How does a binder grip a surface where greasy side chains lie among charged and polar ones? This mostly helical site on the SUI1 domain-containing protein from Pyramidobacter mixes leucines with acids, amides and arginines. Covering the leucines can also strip water from their polar neighbors, which then need new partners.

Target sequence: MGLSREPARLSAKEPSRADAEPARDHALETAPLRLFLERKGRSGKNVTRLAGLPSGERSSRLVKELKQNLGCGAAIEEEDVFFQGDQRARLSKLLKDLGARNVKIV

Starting nanobody (VHH): QVQLQESGGGLVQAGGSLRLSCVASGRGFLLSRYVWFRQAPGKERKFVAAIYARKTEYAESVKGRFTISRDNAKNTVHLQMNSLKPEDTAVYYCHSGNPSDPDDYWGKGTQVTVSS

Predicted complex (target, then binder):
Amino acid sequence: MGLSREPARLSAKEPSRADAEPARDHALETAPLRLFLERKGRSGKNVTRLAGLPSGERSSRLVKELKQNLGCGAAIEEEDVFFQGDQRARLSKLLKDLGARNVKIV
Amino acid sequence: QVQLQESGGGLVQAGGSLRLSCVASGRGFLLSRYVWFRQAPGKERKFVAAIYARKTEYAESVKGRFTISRDNAKNTVHLQMNSLKPEDTAVYYCHSGNPSDPDDYWGKGTQVTVSS
């Protein structure tokens, strides 16, 4: 039981210290990402505000991918991103999957 | 909504190398799981390697010889195949799935033939 997992984990786990992953992920990895639950508009609908994303095209693409994965609306205002609904838990997981190491739900 | 196109297959001598590519078009590349499967004539389709985000998995029979990787700028997943053996001969298929989407997507496959 489970013997094949040990060798597979060895090859995959050791690269976490090596340069097996894309170098451009360092900006996201260190970004101080914060997730806030807020209410917006006259309807009082929940929104999740994501703060701390690096500026640039890579973050714009990341936002599009997050929006598509979550299946919800999102808008970029200045440097913050607002997702419809309470997406804090889902966003925290997805951001960490993408390499973020400094994600906090506030 | 995802379309997958494999390339890089061909005929190679045992001990040689090939690099397969799978170009994905459509939505959701960064957060999709990509898998290489292979199928020899008359056999079941078998798992080879997978990548999701920064995590990789390999079948025991290819570990140490094959490396899966991704190029996010080109929406492409690669399979570097080194130290090829005749038993690696198969059609190699790219597969994509996403936990938030029940649909699976498959490429048409690319033939790899390893001669003695």

All structures and outcomes here come from computation, with nothing measured at the bench. Residues are numbered sequentially along each chain, without an antibody scheme.

At the start, the binder's CDR1 loop lays Leu31 against target Asn69, Leu94 and Leu98, while its backbone hydrogen-bonds to target Glu65. In CDR2, Tyr52 and Ala53 meet target Asp97. Each round edits the parent, the best design so far.

## Round 1

What do P99N and D104T do in CDR3?

Prediction: They are expected to enhance affinity, and both carry forward. Neither position holds a steady contact before or after, although the pose shifts. Removing a proline and a charge may change how the loop settles, but the contacts do not explain the gain.

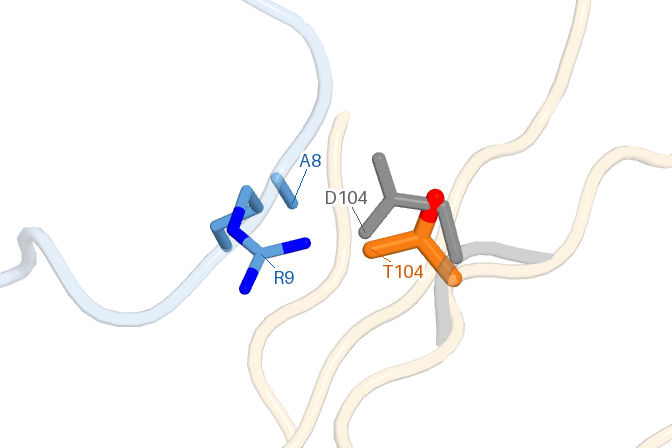
D104T near target Ala8 and Arg9, with the old side chain gray, the new one orange and target residues blue. Each close-up shows one of several predicted models, with close polar atoms joined by dashes; the discussion ignores those that don't recur across predictions.

## Round 2

How does the new parent take A53L in CDR2 with N99S in CDR3?

Prediction: The pair is computed to be strongly unfavorable. The parent's Ala53 rests against target Asp97, while its Asn99 has no lasting contact. The variant cannot be placed reliably, perhaps because leucine crowds the acid.

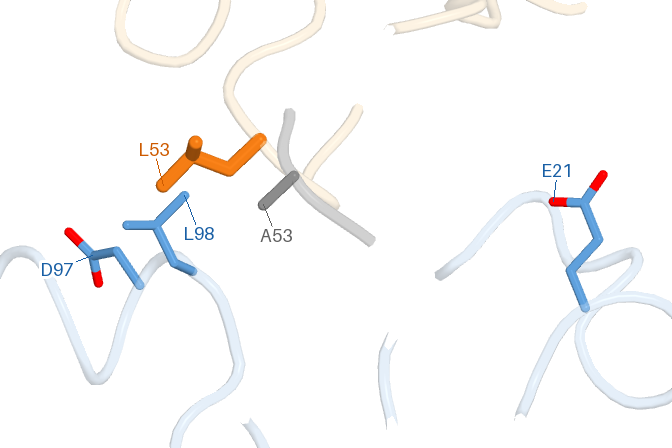
A53L beside target Glu21, Asp97 and Leu98.

## Round 3

What happens when CDR1 receives G28E and L31A?

Prediction: These edits are expected to reduce affinity sharply. Binder Leu31 nestles among target Glu65, Leu66, Asn69, Leu94 and Leu98, a surface alanine is probably too short to cover. Binder Gly28 grazes target Glu65, so glutamate there could add repulsion. No dependable pose remains.

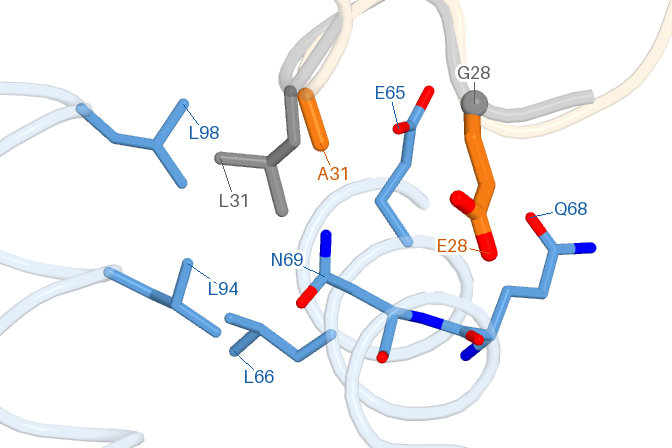
L31A and G28E with target Glu65, Leu66, Leu94 and Leu98.

## Round 4

And L30P in CDR1 with A53G in CDR2?

Prediction: The computed result is highly unfavorable, and the pose becomes uncertain. Binder Leu30 lies against target Arg61 and Glu65, bonding to the latter through its backbone. Proline has no amide hydrogen to donate, and glycine removes the methyl group beside target Asp97. Either loss could matter.

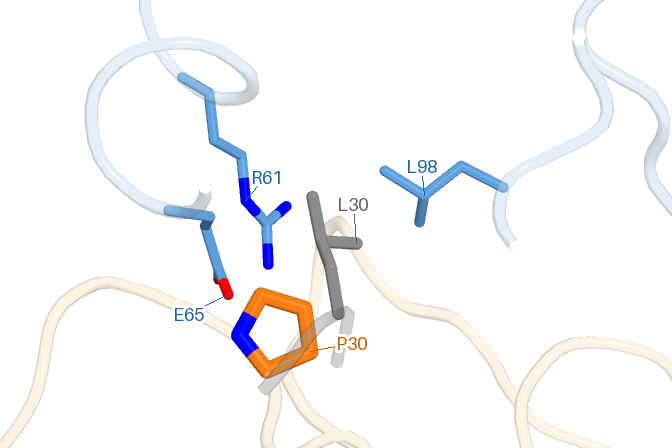
L30P beside target Arg61, Glu65 and Leu98.

## Round 5

What follows from G28A in CDR1 and Y52N in CDR2?

Prediction: Much reduced affinity is expected, with no clear docking arrangement. Binder Tyr52 both presses against target Asp97 and hydrogen-bonds to it. Asparagine can form such bonds but may lack the reach. The methyl group added at binder position 28 could also contribute.

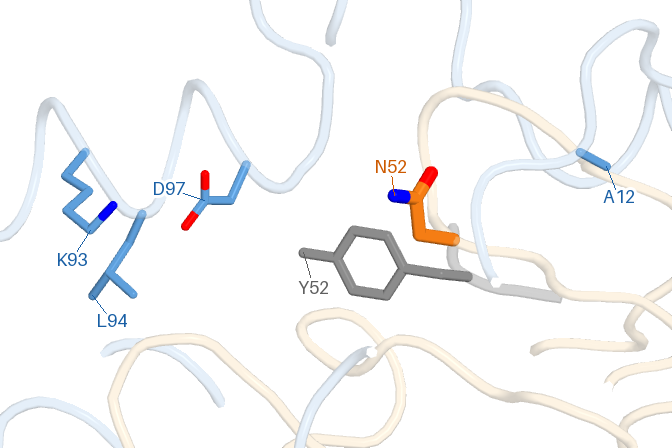
Y52N near target Lys93, Leu94 and Asp97.

## Round 6

How does CDR1 respond to R27N and L30Y?

Prediction: This combination is computed to be very unfavorable. In the parent, Arg27 leans on target Gln68, and Leu30 fits against target Arg61 and Glu65. A broad aromatic ring might dislodge the loop's backbone from that glutamate, though the variant gives no trustworthy pose to check.

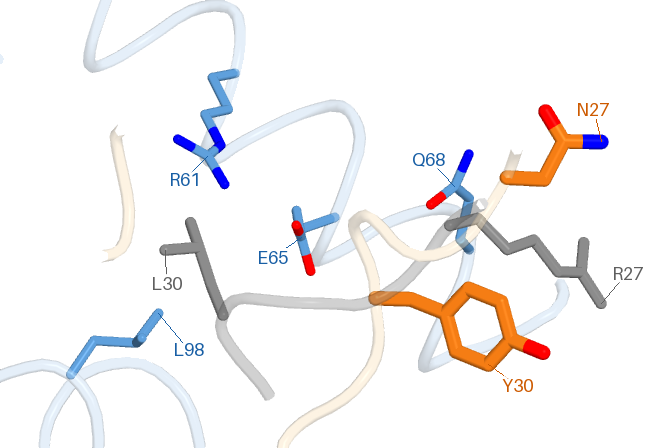
L30Y and R27N with target Arg61, Glu65, Gln68 and Leu98.

## Round 7

What about F29L in CDR1 and T56S in CDR2?

Prediction: Together they are expected to reduce affinity greatly, leaving the placement unresolved. Binder Phe29 bonds through its backbone to target Glu65, and binder Thr56 hydrogen-bonds with target Ser16 and Ala18. Both replacements could in principle keep those bonds, so contacts offer little explanation. Perhaps the phenyl ring supports CDR1's shape.

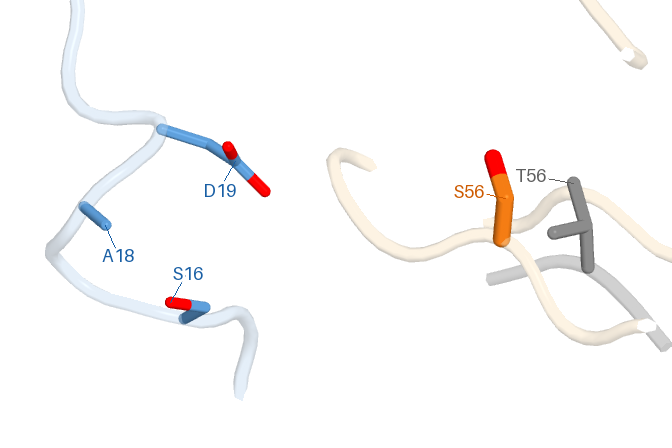
T56S near target Ser16, Ala18 and Asp19.

## Round 8

What if two charges are reversed, through R33D in CDR1 and E57R in CDR2?

Prediction: The reversals are computed to be markedly unfavorable, and no convincing pose emerges. Binder Arg33 only brushes target Ala8, as binder Glu57 does target Ser16. Such faint contacts do not account for the loss.

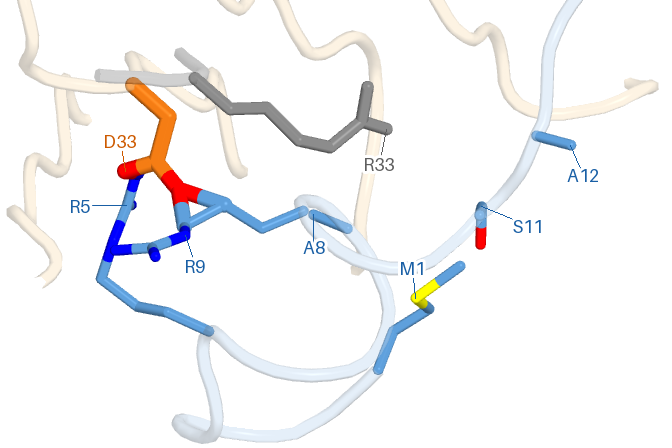
R33D near target Arg5, Ala8 and Arg9.

## Round 9

Where do A53H in CDR2 and N98T in CDR3 lead?

Prediction: A large reduction in affinity is expected, with the pose in doubt. Histidine may be too bulky where binder Ala53 meets target Asp97. Binder Asn98 hydrogen-bonds to target Asn69, which the shorter, branched threonine may not reach.

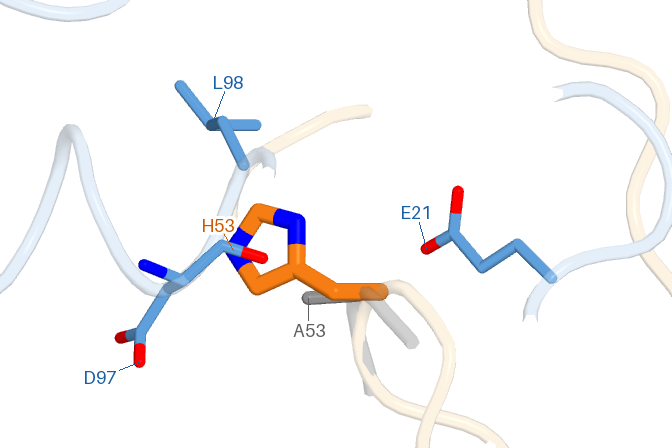
A53H beside target Glu21, Asp97 and Leu98.

## Round 10

What comes of G97S and S100G in CDR3?

Prediction: The exchange is computed to be favorable and gives the next parent. Binder position 97 still has no steady contact. Where Ser100 rests against target Asn69, Gly100 makes a backbone-to-backbone hydrogen bond with it, possibly helped by glycine's flexibility.

In the shifted pose, the binder's Gly28 backbone bonds to target Gln68, and its Leu30 reaches target Leu98. Its Arg54 leaves target Gly99 and forms a salt bridge with target Glu21. Neither edit can be credited alone.

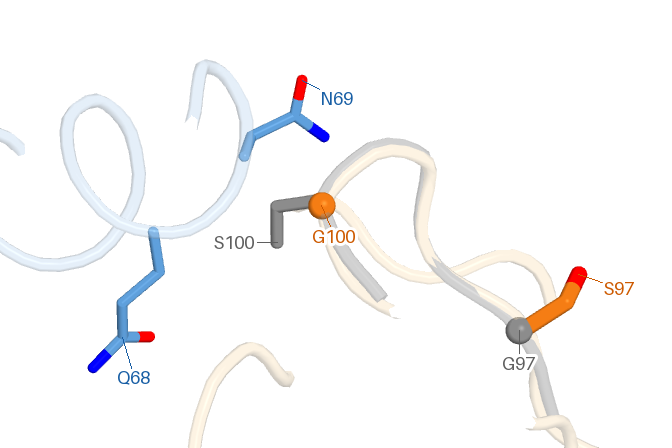
S100G and G97S with target Gln68 and Asn69.

## Round 11

How do R27A and L31I fare in CDR1?

Prediction: They are expected to reduce affinity severely, and the binder finds no definite position. Alanine removes most of the side chain touching target Gln68. Binder Leu31 covers the target leucines while its backbone bonds to target Glu65. Isoleucine is similarly greasy but branches nearer the backbone, which may spoil that fit.

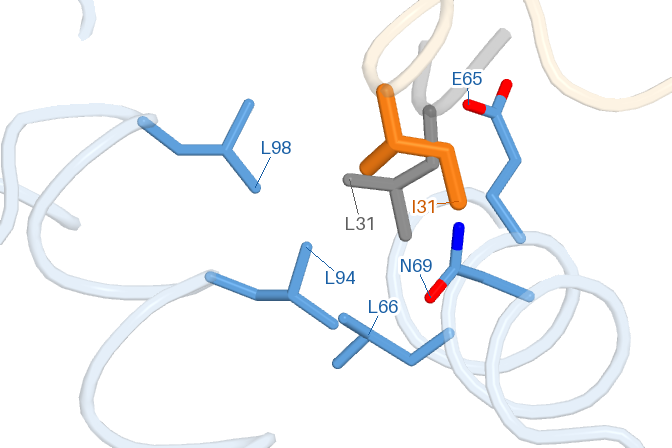
L31I among target Glu65, Leu66, Asn69, Leu94 and Leu98.

## Round 12

What does R27N do when paired with Y34H, also in CDR1?

Prediction: Enhanced affinity is expected, and both edits join the parent. Asn27 gives up the arginine's contact with target Gln68, and binder position 34 has no steady partner before or after. As the pose shifts, binder Gly28 loses its bond to target Gln68, and binder Arg54 its bridge to target Glu21.

These losses leave the gain unexplained. Still, Arg27 appears dispensable, which points suspicion at L30Y and L31I in rounds 6 and 11.

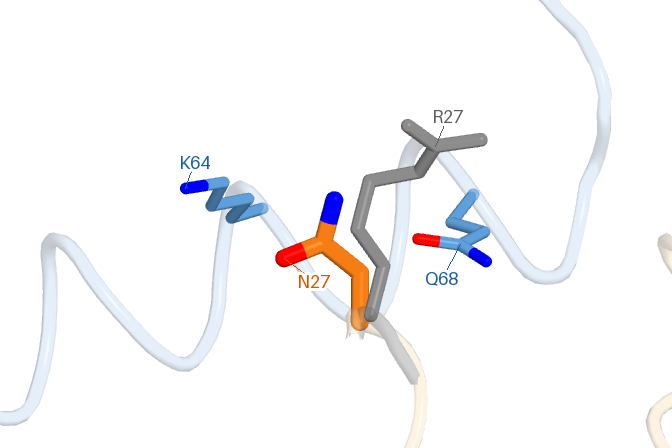
R27N near target Lys64 and Gln68.

## Round 13

What is the effect of G28I and L31Q in CDR1?

Prediction: The pair is computed to be deeply unfavorable, with no reliable pose. The parent's Leu31 contacts target Leu66, Leu94 and Leu98, and its backbone now bonds to target Glu65 and Asn69. Glutamine would put a polar amide on that nonpolar patch, while isoleucine may restrict a turn that binder Gly28 allows.

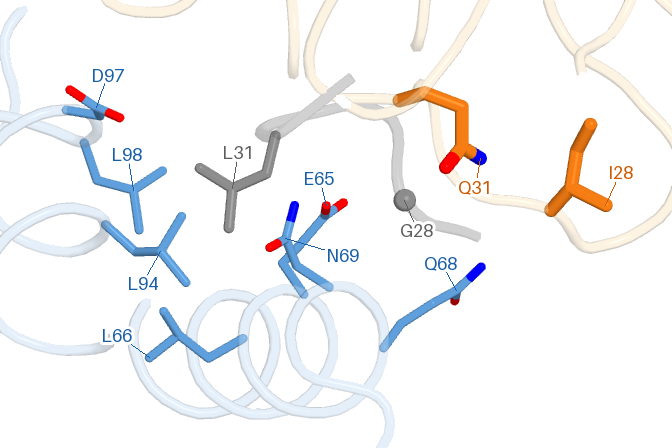
L31Q and G28I with target Glu65, Leu66, Asn69, Leu94 and Leu98.

## Round 14

And the neighboring CDR1 edits N27T and G28Y?

Prediction: They are expected to reduce affinity substantially. Thr27 gains a faint touch on target Glu65, and Tyr28 lies against target Glu65 and Gln68, which glycine only skims. The pose moves, however: binder Leu30 leaves target Leu98, and binder Leu31 and Gly100 lose their backbone bonds to target Asn69, with Gly100 bonding to target Gln68 instead. The new contacts seem to displace more valuable ones.

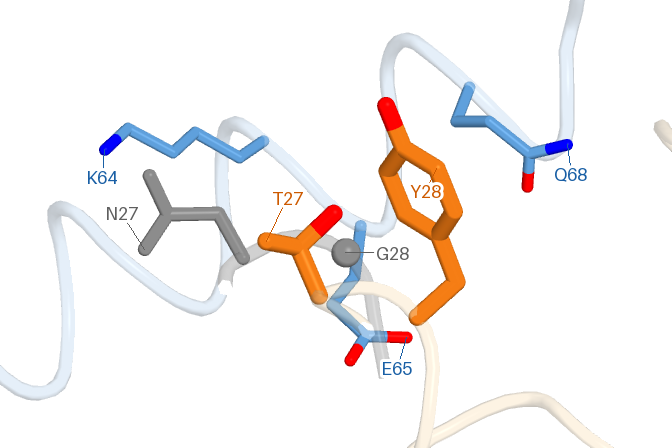
G28Y and N27T with target Lys64, Glu65 and Gln68.

## Round 15

How does the parent take L30I in CDR1 with Y52D in CDR2?

Prediction: The change is computed to be strongly unfavorable, and the docking is unclear. Isoleucine may not reproduce binder Leu30's fit against target Arg61, Glu65 and Leu98. Aspartate replaces the hydrogen-bonding ring beside target Asp97 with a negative charge, which probably repels it.

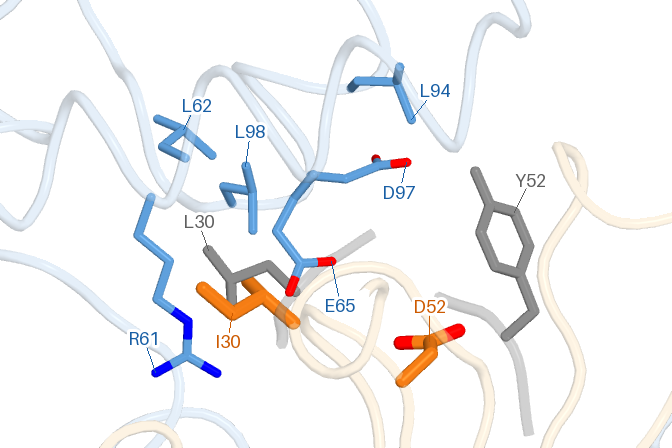
L30I and Y52D with target Arg61, Glu65, Asp97 and Leu98.

## Round 16

What do F29W in CDR1 and Y52I in CDR2 bring?

Prediction: Greatly reduced affinity is expected, without a settled pose. Isoleucine's side chain cannot replace the hydrogen bond from binder Tyr52 to target Asp97. The larger tryptophan might also disturb the backbone that Phe29 presents to target Glu65.

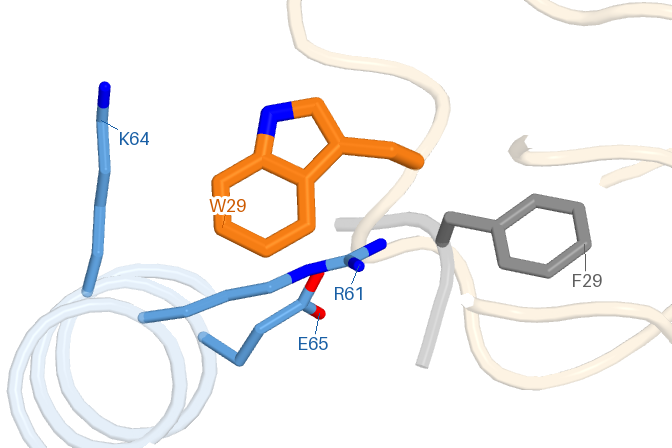
F29W near target Arg61, Lys64 and Glu65.

## Round 17

What happens with T56V in CDR2 and N98Y in CDR3?

Prediction: These edits are computed to be highly unfavorable. Binder position 56 has no steady contact in this parent or the variant. Binder Asn98 hydrogen-bonds to target Asn69, whereas Tyr98 bonds to target Gln68.

In the altered pose, the binder's Asn27 also meets target Gln68, but its Leu30 loses target Leu98, and its Leu31 loses backbone bonds to target Glu65 and Asn69. As in round 14, the central contacts appear to suffer.

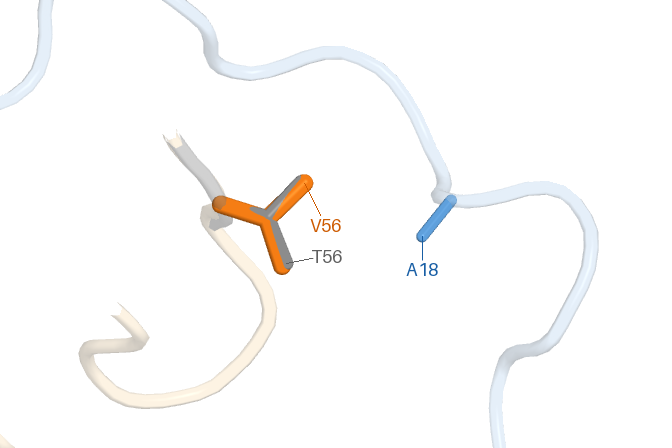
T56V near target Ala18.

## What this target wants

The best design comes from round 12 and carries R27N, Y34H, G97S, P99N, S100G and D104T. Together these are expected to enhance affinity greatly over the start, and the interface is modelled with confidence.

Final sequence: QVQLQESGGGLVQAGGSLRLSCVASGNGFLLSRHVWFRQAPGKERKFVAAIYARKTEYAESVKGRFTISRDNAKNTVHLQMNSLKPEDTAVYYCHSSNNGDPDTYWGKGTQVTVSS

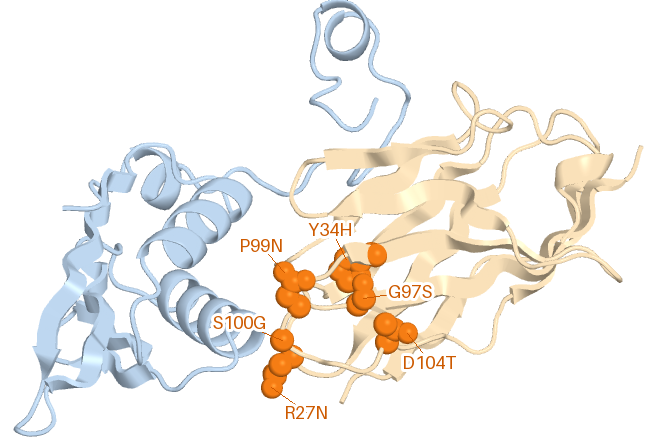
The final complex, with the target pale blue, the binder pale orange and side chains that differ from the start as orange spheres.

Because edits come in pairs, preferences at single positions are inferences. The predictions favor leucines at binder positions 30 and 31, covering the target's leucine patch while the CDR1 backbone bonds to target Glu65 and Asn69. Gly28 and Phe29 seem to support that arrangement.

In CDR2, they favor the hydrogen-bonding ring of Tyr52 and the small Ala53 against target Asp97. In CDR3, they favor the amide of Asn98 and a flexible Gly100, both bonding to target Asn69. The unedited framework contributes too: binder Arg19 forms a salt bridge with target Asp19, and binder Asn72 and Asn75 bond to target Arg61.

The predictions disfavor reshaping either binder leucine, adding bulk at binder positions 28 or 53, replacing Tyr52, and gaining contact with target Gln68 at the expense of target Asn69 and Leu98.